The starting design is a 75-residue, three-helix minibinder against an OsmC family protein from Hyphomicrobiales.

Target sequence: MSELKVRTRETGAVAAMPEGQLPVITTPTGGKVELVTSVSQPGFNPLDLIYASVAACMALSARIAAGKLGLREKLGDVRVEVTGDKTHESPSRIERFHIAFHFVGDLSAEEKQHIAERAEEICTVSNTLRSNPAFDLKVE

Starting design: GDDDVLREARRRAERVIEEAADEYVEARRASGGSDPVLARSQYDGSLDYIIMKLSDVSDDVDAIRRVFDEALAER

The predicted pose of the binder on its target:
Amino acid sequence: MSELKVRTRETGAVAAMPEGQLPVITTPTGGKVELVTSVSQPGFNPLDLIYASVAACMALSARIAAGKLGLREKLGDVRVEVTGDKTHESPSRIERFHIAFHFVGDLSAEEKQHIAERAEEICTVSNTLRSNPAFDLKVE
Amino acid sequence: GDDDVLREARRRAERVIEEAADEYVEARRASGGSDPVLARSQYDGSLDYIIMKLSDVSDDVDAIRRVFDEALAER
Repeated sequence: MSELKVRTRETGAVAAMPEGQLPVITTPTGGKVELVTSVSQPGFNPLDLIYASVAACMALSARIAAGKLGLREKLGDVRVEVTGDKTHESPSRIERFHIAFHFVGDLSAEEKQHIAERAEEICTVSNTLRSNPAFDLKVE
Repeated sequence: GDDDVLREARRRAERVIEEAADEYVEARRASGGSDPVLARSQYDGSLDYIIMKLSDVSDDVDAIRRVFDEALAER
């Protein structure tokens, strides 16, 4: 019978910021993101990466959720918008996320709501953000 | 050591696949079992879920599909 061979894959991200330069992010699988730090410049700043991560995960999870619910053939394009409210006091952090799903397809309002709720259950990124994970710091 | 890490990864992969198989079978029973478009949608959704959840321990989609199909056949 079939046997699934497993391995562990290196995950994560590296920010490299040479003196006098903006950070560049790379991943073990070859991803690359160049950052900006001014709100007036087009591009990604660090909080944009949090919003992007939630948006991407919700979109991917919505397609999976639609499949599980038997709605795959009815679902066309998916667009997810994510914004947030920051705290007024220190430490500055995102206090609330606003997530809006836009589904194209022959879907009722109830079906769209069901897909979105199921997507949120599946989404590892939002689950991680809710879990208050521990941080271990190390200087080498 | 490395044997323990791989053993835990295999156990997690088995749990993910078995849970998805149980959920699929229950979804099929709840839907009456006769609609092939619905069945295909639920199968594809379950498989995509497994692929996503196991992306850190396997990129062998064909093997994942085979193990999922075997798990379904046992039910």

The binder's second helix lies along the target's helical stretch from Ile64 to Glu73 and reaches target Ile122 and Thr124. The following loop pairs backbone to backbone with target Arg7 and Arg9, while the first and third helices meet the target's extended N-terminal segment. All structures and binding effects here come from computation, not experiment. Changes are always in the binder, and target residues are identified as such.

## Candidate 1

In Val5Leu + Val57Tyr + Asp59Glu + Ala63Val, loop residue Val57 starts out backbone-bonded to target Arg7, with which Asp59 forms a salt bridge. Val5 and Ala63 graze target Thr8 and Leu4, respectively. Predicted binding is weaker. Tyr57 now rests on target Val6 and Glu59 shifts to target Leu4 and Lys5. Both links to Arg7 are gone, which may outweigh the new packing.

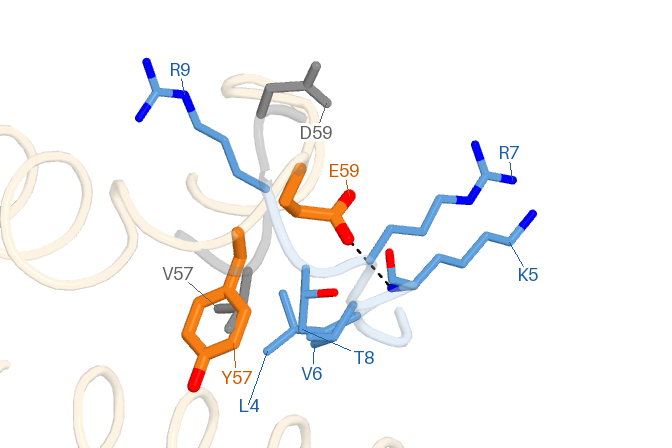
Val57Tyr and Asp59Glu beside target Leu4 to Arg9, with old side chains gray, new ones orange and target residues blue. Only one of the repeated predictions is pictured each time, with dashes for its possible hydrogen bonds; the text goes by what most predictions agree on, which may be fewer bonds.

## Candidate 2

Val5Ala + Val67His alters a light contact with target Thr8 and a third-helix valine lying against target Ser2. The pair is predicted to be deleterious. His67 moves to target Glu3 and Leu4, and binder Glu70 loses its packing and backbone bond with target Ser2. A disturbed hold on the N-terminus is a plausible cause.

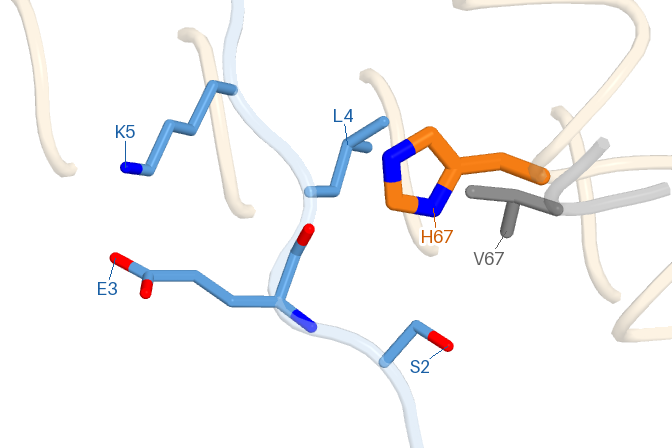
Val67His with target Ser2 to Lys5.

## Candidate 3

Ala20Ser + Leu38Ile + Asp44Leu + Lys53Gln mainly concerns the second helix. Leu38 touches target Gly70, Asp44 pairs with target Arg72, and Lys53 hydrogen-bonds to target Thr124 and the Ile122 backbone; Ala20 has no lasting contact.

Predicted affinity is higher, and all four changes are carried forward. Leu44 lies against Arg72, whose long aliphatic stem can suit a nonpolar neighbor while binder Asp48 still pairs with its charge. Ile38 and Gln53 only brush the target, and binder Arg10 gains a salt bridge to target Glu3. No single change can be credited.

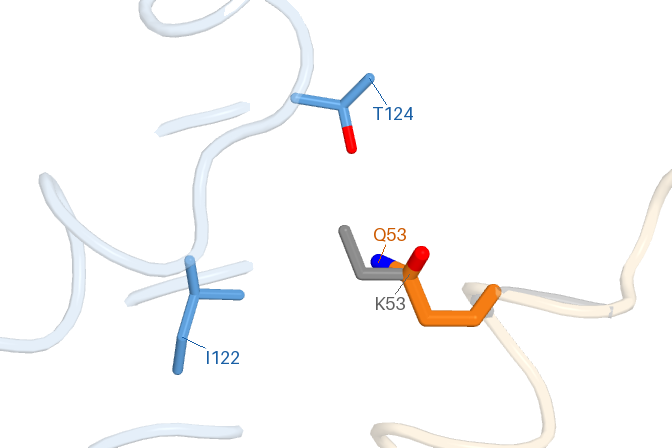
Lys53Gln near target Ile122 and Thr124.

## Candidate 4

Asp56Gln + Ile64Thr replaces a loop residue backbone-bonded to target Arg9 and a third-helix residue touching target Leu4. Predicted binding is much weaker, and the binder cannot be placed reliably. Lost charge near Arg9 or lost hydrophobic bulk in the helix could be responsible.

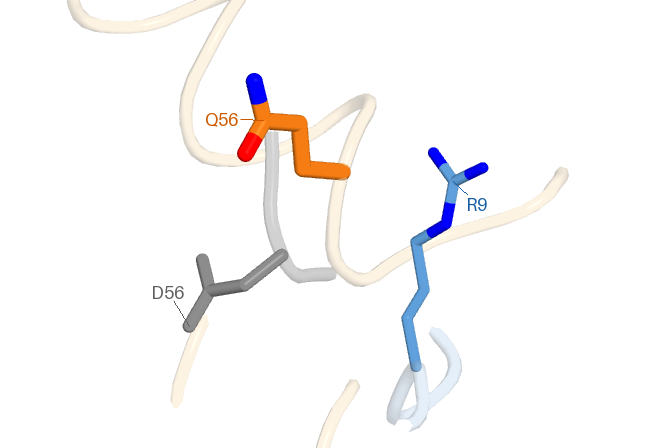
Asp56Gln near target Arg9, overlaid on the earlier design's pose.

## Candidate 5

The changes are Arg10Tyr + Leu44Trp + Asp48Met + Ser55Trp. First-helix Arg10 engages target Glu3, Leu4 and Val6, Leu44 and Asp48 flank target Arg72, and Ser55 skims target Arg9. Together they are predicted to diminish binding sharply. No dependable complex emerges, perhaps because the large aromatic rings cannot all be accommodated.

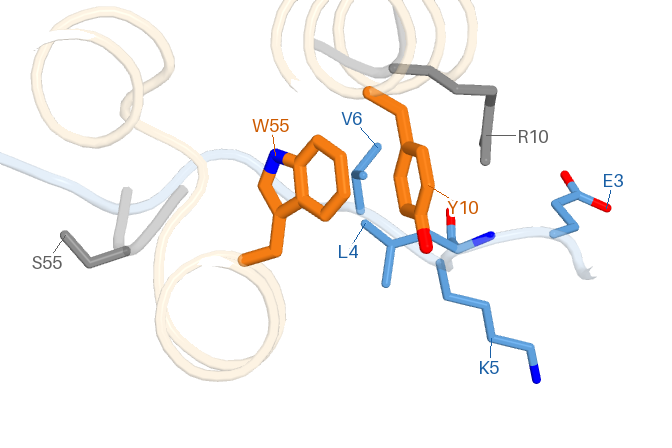
Arg10Tyr and Ser55Trp with target Glu3 to Val6, superimposed on the earlier pose.

## Candidate 6

Leu6Arg + Glu23Arg + Ser41Asp + Glu70Lys spans all three helices. Leu6 covers target Val6 and Arg7, and Glu23 pairs with target Lys68 and Arg118. Ser41 hydrogen-bonds to the target backbone at Gly67, Leu71 and Arg72, while Glu70 holds target Met1 and Ser2.

The set is predicted to be strongly deleterious. Arg6, Arg23 and Lys70 retain little or no contact. Asp41 still finds backbone partners but sits near the like charge of target Glu73, so repulsion may add to those losses.

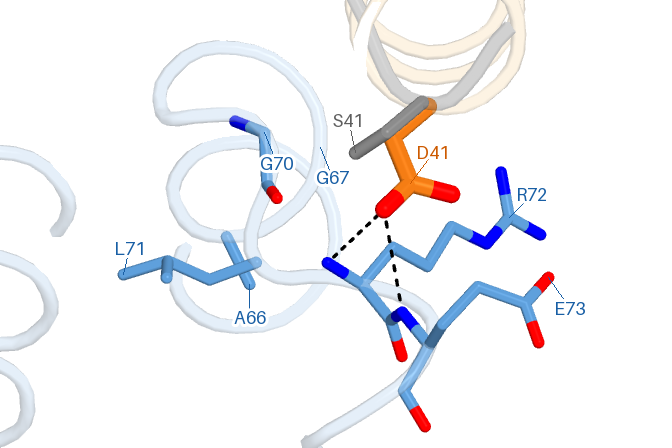
Ser41Asp among target Gly67, Gly70, Leu71, Arg72 and Glu73.

## Candidate 7

Glu23Ala + Gly45Ala changes the partner of target Lys68 and Arg118, along with a second-helix glycine facing target Gly67 and Lys68. Predicted affinity is far lower. The salt bridges vanish, Ala45 presses against Gly67 and Lys68, and binder Ser41 loses its bond to target Leu71. Even a methyl group may crowd the helices here, though the lost charge could equally explain the result.

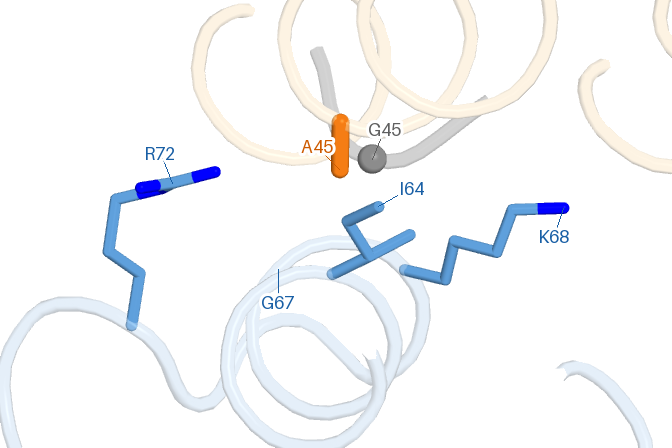
Gly45Ala facing target Ile64, Gly67, Lys68 and Arg72.

## Candidate 8

Ser41Glu + Glu70His revisits the serine bonded to the target's helical backbone and the glutamate at target Met1 and Ser2. This is predicted to diminish binding greatly. His70 makes no persistent contact, and Glu41 approaches target Glu73. As in candidate 6, likely repulsion coincides with release of the N-terminus, so their costs cannot be separated.

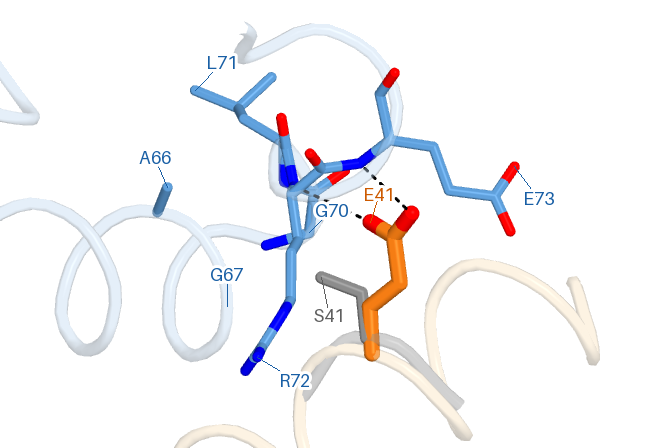
Ser41Glu beside target Gly70, Leu71, Arg72 and Glu73.

## Candidate 9

In Ala13Tyr + Val57Glu, the first-helix alanine sits lightly against target Leu4 and Val6, and the valine shares a backbone bond with target Arg7. Predicted binding falls steeply, leaving the pose uncertain. Tyrosine may be too large for its space, or glutamate may poorly replace a nonpolar side chain that supports the loop.

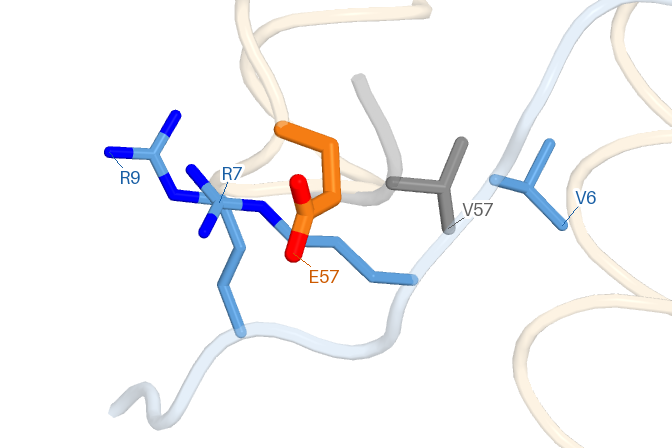
Val57Glu near target Val6, Arg7 and Arg9, laid onto the earlier pose.

## Candidate 10

Val57Ala + Glu70Tyr alters the loop's link to target Arg7 and the third helix's link to target Met1 and Ser2. The combination is predicted to be highly deleterious and yields no trustworthy placement. Alanine can make the same backbone bond, so lost side-chain support or loss of the Glu70 carboxylate seems a likelier explanation.

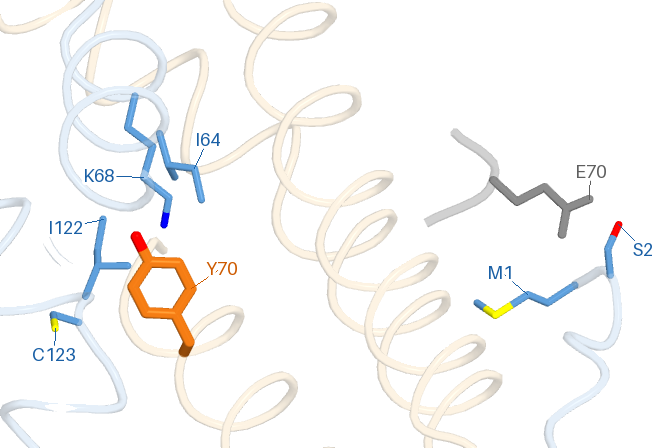
Glu70Tyr overlaid on the earlier pose, with target Met1, Ser2, Ile64, Lys68 and Ile122.

## Candidate 11

Val57Ile + Ser58Val changes adjacent loop residues, the first backbone-bonded to target Arg7 and the second grazing target Leu4 and Lys5. The pair is predicted to boost binding and joins the best design so far. Ile57 preserves the backbone bond, and Val58 nestles against Leu4. Both are beta-branched and favor extended backbones, which may steady the pairing while adding hydrophobic contact.

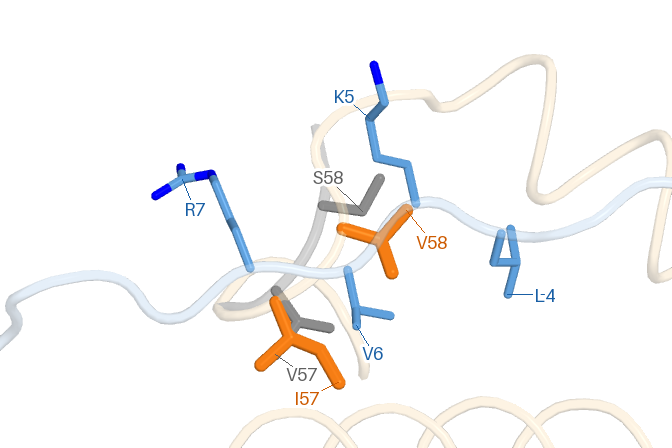
Val57Ile and Ser58Val along target Leu4 to Arg7.

## Candidate 12

Glu8Ala + Ile51Arg changes first- and second-helix residues that have no regular contact with the target. Predicted affinity is lower. Neither replacement engages the target, although binder Tyr49 slips away from target Lys68. The contacts offer little explanation; an effect on the binder's own fold is possible.

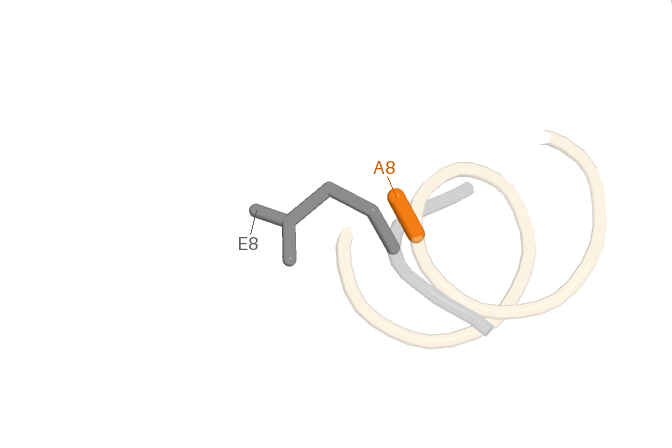
Glu8Ala, with no target residue close enough to draw.

## Candidate 13

Ala27Asp + Gly45Arg + Val58Leu + Glu70Asp takes in the glycine facing the target helix, the valine against target Leu4 and the glutamate at target Met1 and Ser2. Ala27 has no consistent partner. Predicted binding is far weaker, with no reliable arrangement of the chains. Arginine may not fit at 45, and aspartate may fall short at 70.

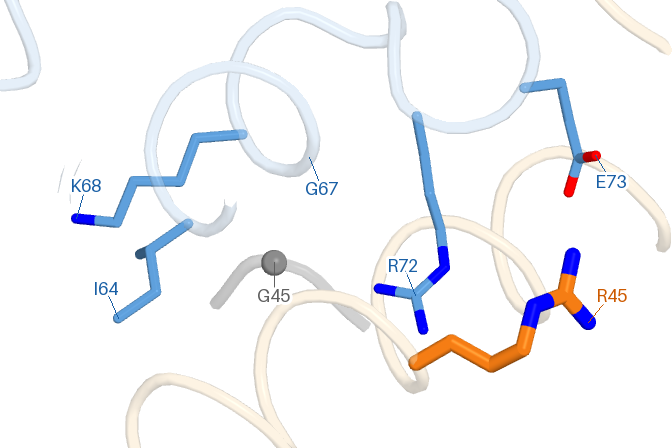
Gly45Arg placed on the earlier pose, near target Ile64, Gly67, Lys68 and Arg72.

## Candidate 14

Next is Arg10Ala + Ala21Val + Tyr49Phe + Val67Tyr. Arg10 bonds to the target Leu4 backbone, Tyr49 lies against target Ile64, Lys68 and Ile122, and Val67 meets target Ser2 and Leu4. Ala21 makes no sustained contact.

The set is predicted to be neutral and is not kept. Phe49 retains both isoleucines, suggesting that the ring matters more than the hydroxyl. Ala10 gives up the backbone bond, while Tyr67 covers target Met1 and Leu4. Its tolerance argues against bulk alone explaining the His67 result.

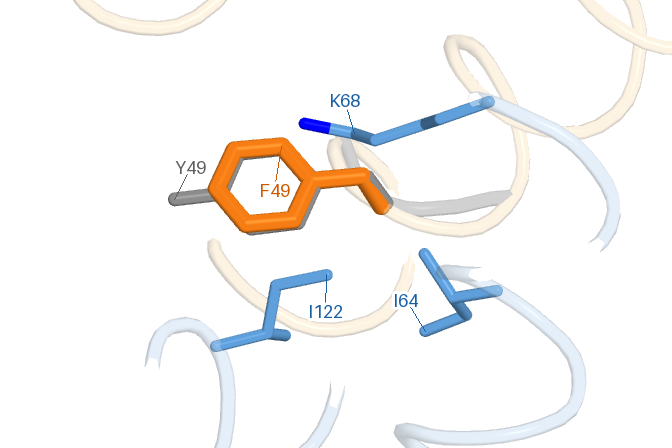
Tyr49Phe against target Ile64, Lys68 and Ile122.

## Candidate 15

Gly45Glu + Ile57Phe + Ala63Ile + Glu74Gln changes the glycine facing target Gly67, the loop residue bonded to target Arg7 and an alanine near target Leu4. Glu74 has no stable partner. Predicted affinity drops greatly, and the binder's position is unresolved. Crowding is plausible, since both earlier replacements of Gly45 and the earlier aromatic at 57 also accompanied predicted losses.

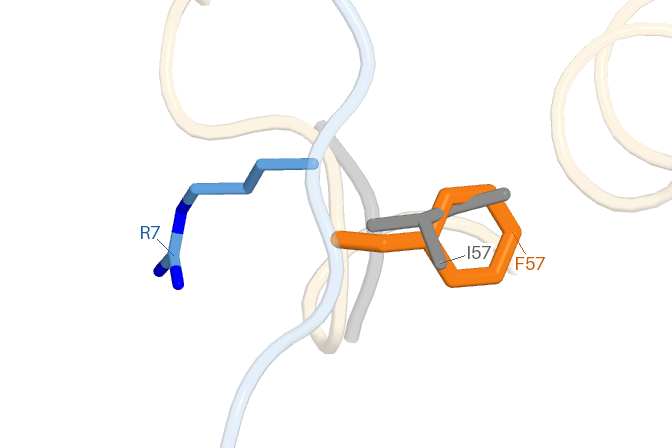
Ile57Phe beside target Arg7, superimposed on the earlier pose.

## Candidate 16

In Val5Ala + Ser46His, the valine rests on target Thr8 and the second-helix serine skims target Lys68. Predicted binding is about the same, and neither change is adopted. Ala5 loosens its contact while His46 leans on Lys68. These effects may be small or may cancel, but the result points toward His67 as the liability in candidate 2.

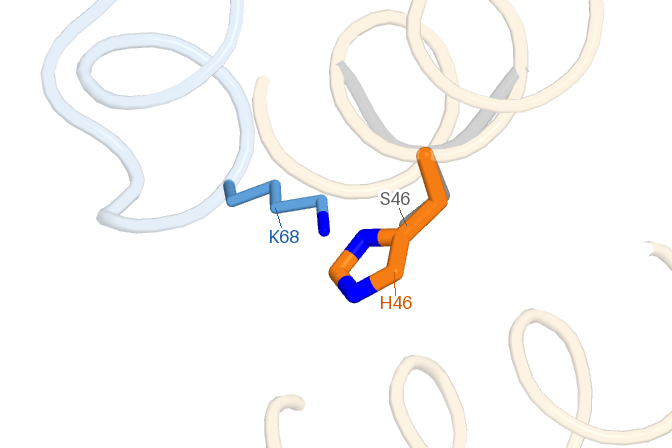
Ser46His next to target Lys68.

## Candidate 17

Asp48His + Arg66Met replaces the salt-bridge partner of target Arg72 and a third-helix residue at the edge of target Ser2. The pair is predicted to be neutral, so the best design so far stands. His48 only brushes target Ile64, and Met66 remains peripheral. The salt bridge appears dispensable, perhaps because water competes for both charges.

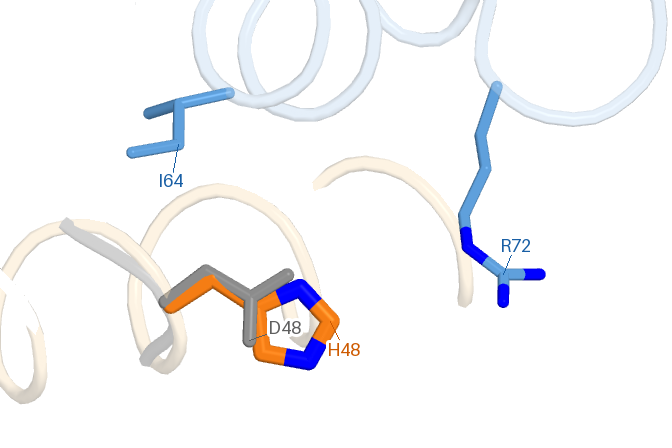
Asp48His with target Ile64 and Arg72.

## Candidate 18

Leu6Val + Gln42Asp + Tyr49Phe + Asp59Met covers both parts of the interface. Leu6 lies against target Val6 and Arg7, and Gln42 is backbone-bonded to target Gly67. Tyr49 meets target Ile64, Lys68 and Ile122, while Asp59 pairs with target Arg7 and Arg9.

The changes are predicted to diminish binding. Asp42 keeps its backbone bond and Phe49 its isoleucine contacts, but the shortened residue 6 scarcely reaches the target. Met59 turns toward target Leu4 and Val6, and the loop loses its salt bridges and the backbone bonds from Ser55 and Ile57. As in candidate 1, disrupted loop pairing is the likely cost.

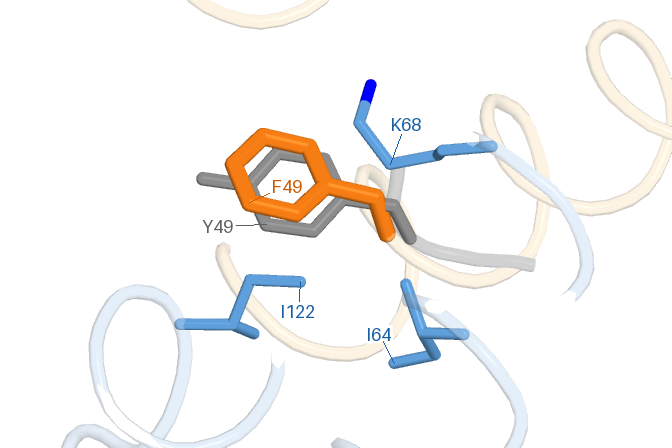
Tyr49Phe beside target Ile64, Lys68 and Ile122.

## What the predictions favor

The best design overall is candidate 11, carrying Ala20Ser + Leu38Ile + Asp44Leu + Lys53Gln + Val57Ile + Ser58Val. Its interface is modelled with confidence, and its predicted binding is stronger than that of the starting design.

Final design: GDDDVLREARRRAERVIEESADEYVEARRASGGSDPVIARSQYLGSLDYIIMQLSDIVDDVDAIRRVFDEALAER

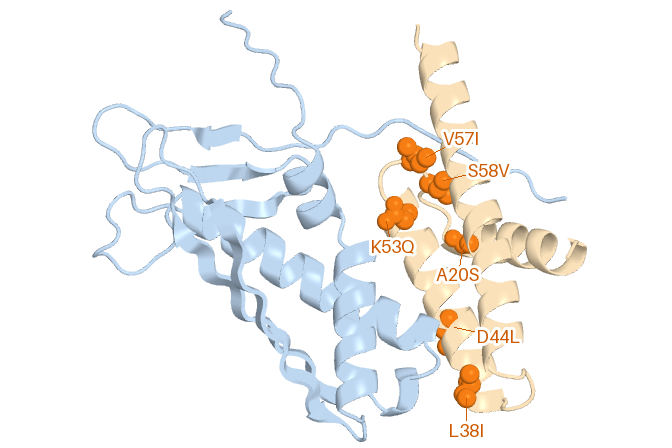
The final complex, with the target pale blue, the binder pale orange and side chains that differ from the start as orange spheres.

Along the target's N-terminal segment, the predictions favor a loop that pairs with the backbone, with branched nonpolar residues at binder positions 57 and 58 and Asp59 beside target Arg7 and Arg9. Leu6 covers target Val6, and Glu70 holds target Met1 and Ser2. Every candidate replacing Glu70 has much weaker predicted binding.

Against the target helix, they favor Gly45 for a close approach, a small neutral Ser41 for backbone hydrogen bonds and an acidic Glu23 opposite target Lys68. An aromatic ring at 49 suits target Ile64 and Ile122, and leucine at 44 suits target Arg72. Binder positions 5, 10, 46, 48 and 66 appear more forgiving.

The predictions argue against any side chain at 45, an acid at 41 near target Glu73, an aromatic, charged or very small residue at 57, and replacing Asp59 or Glu70. Every candidate combines changes, so these position-specific preferences remain inferences.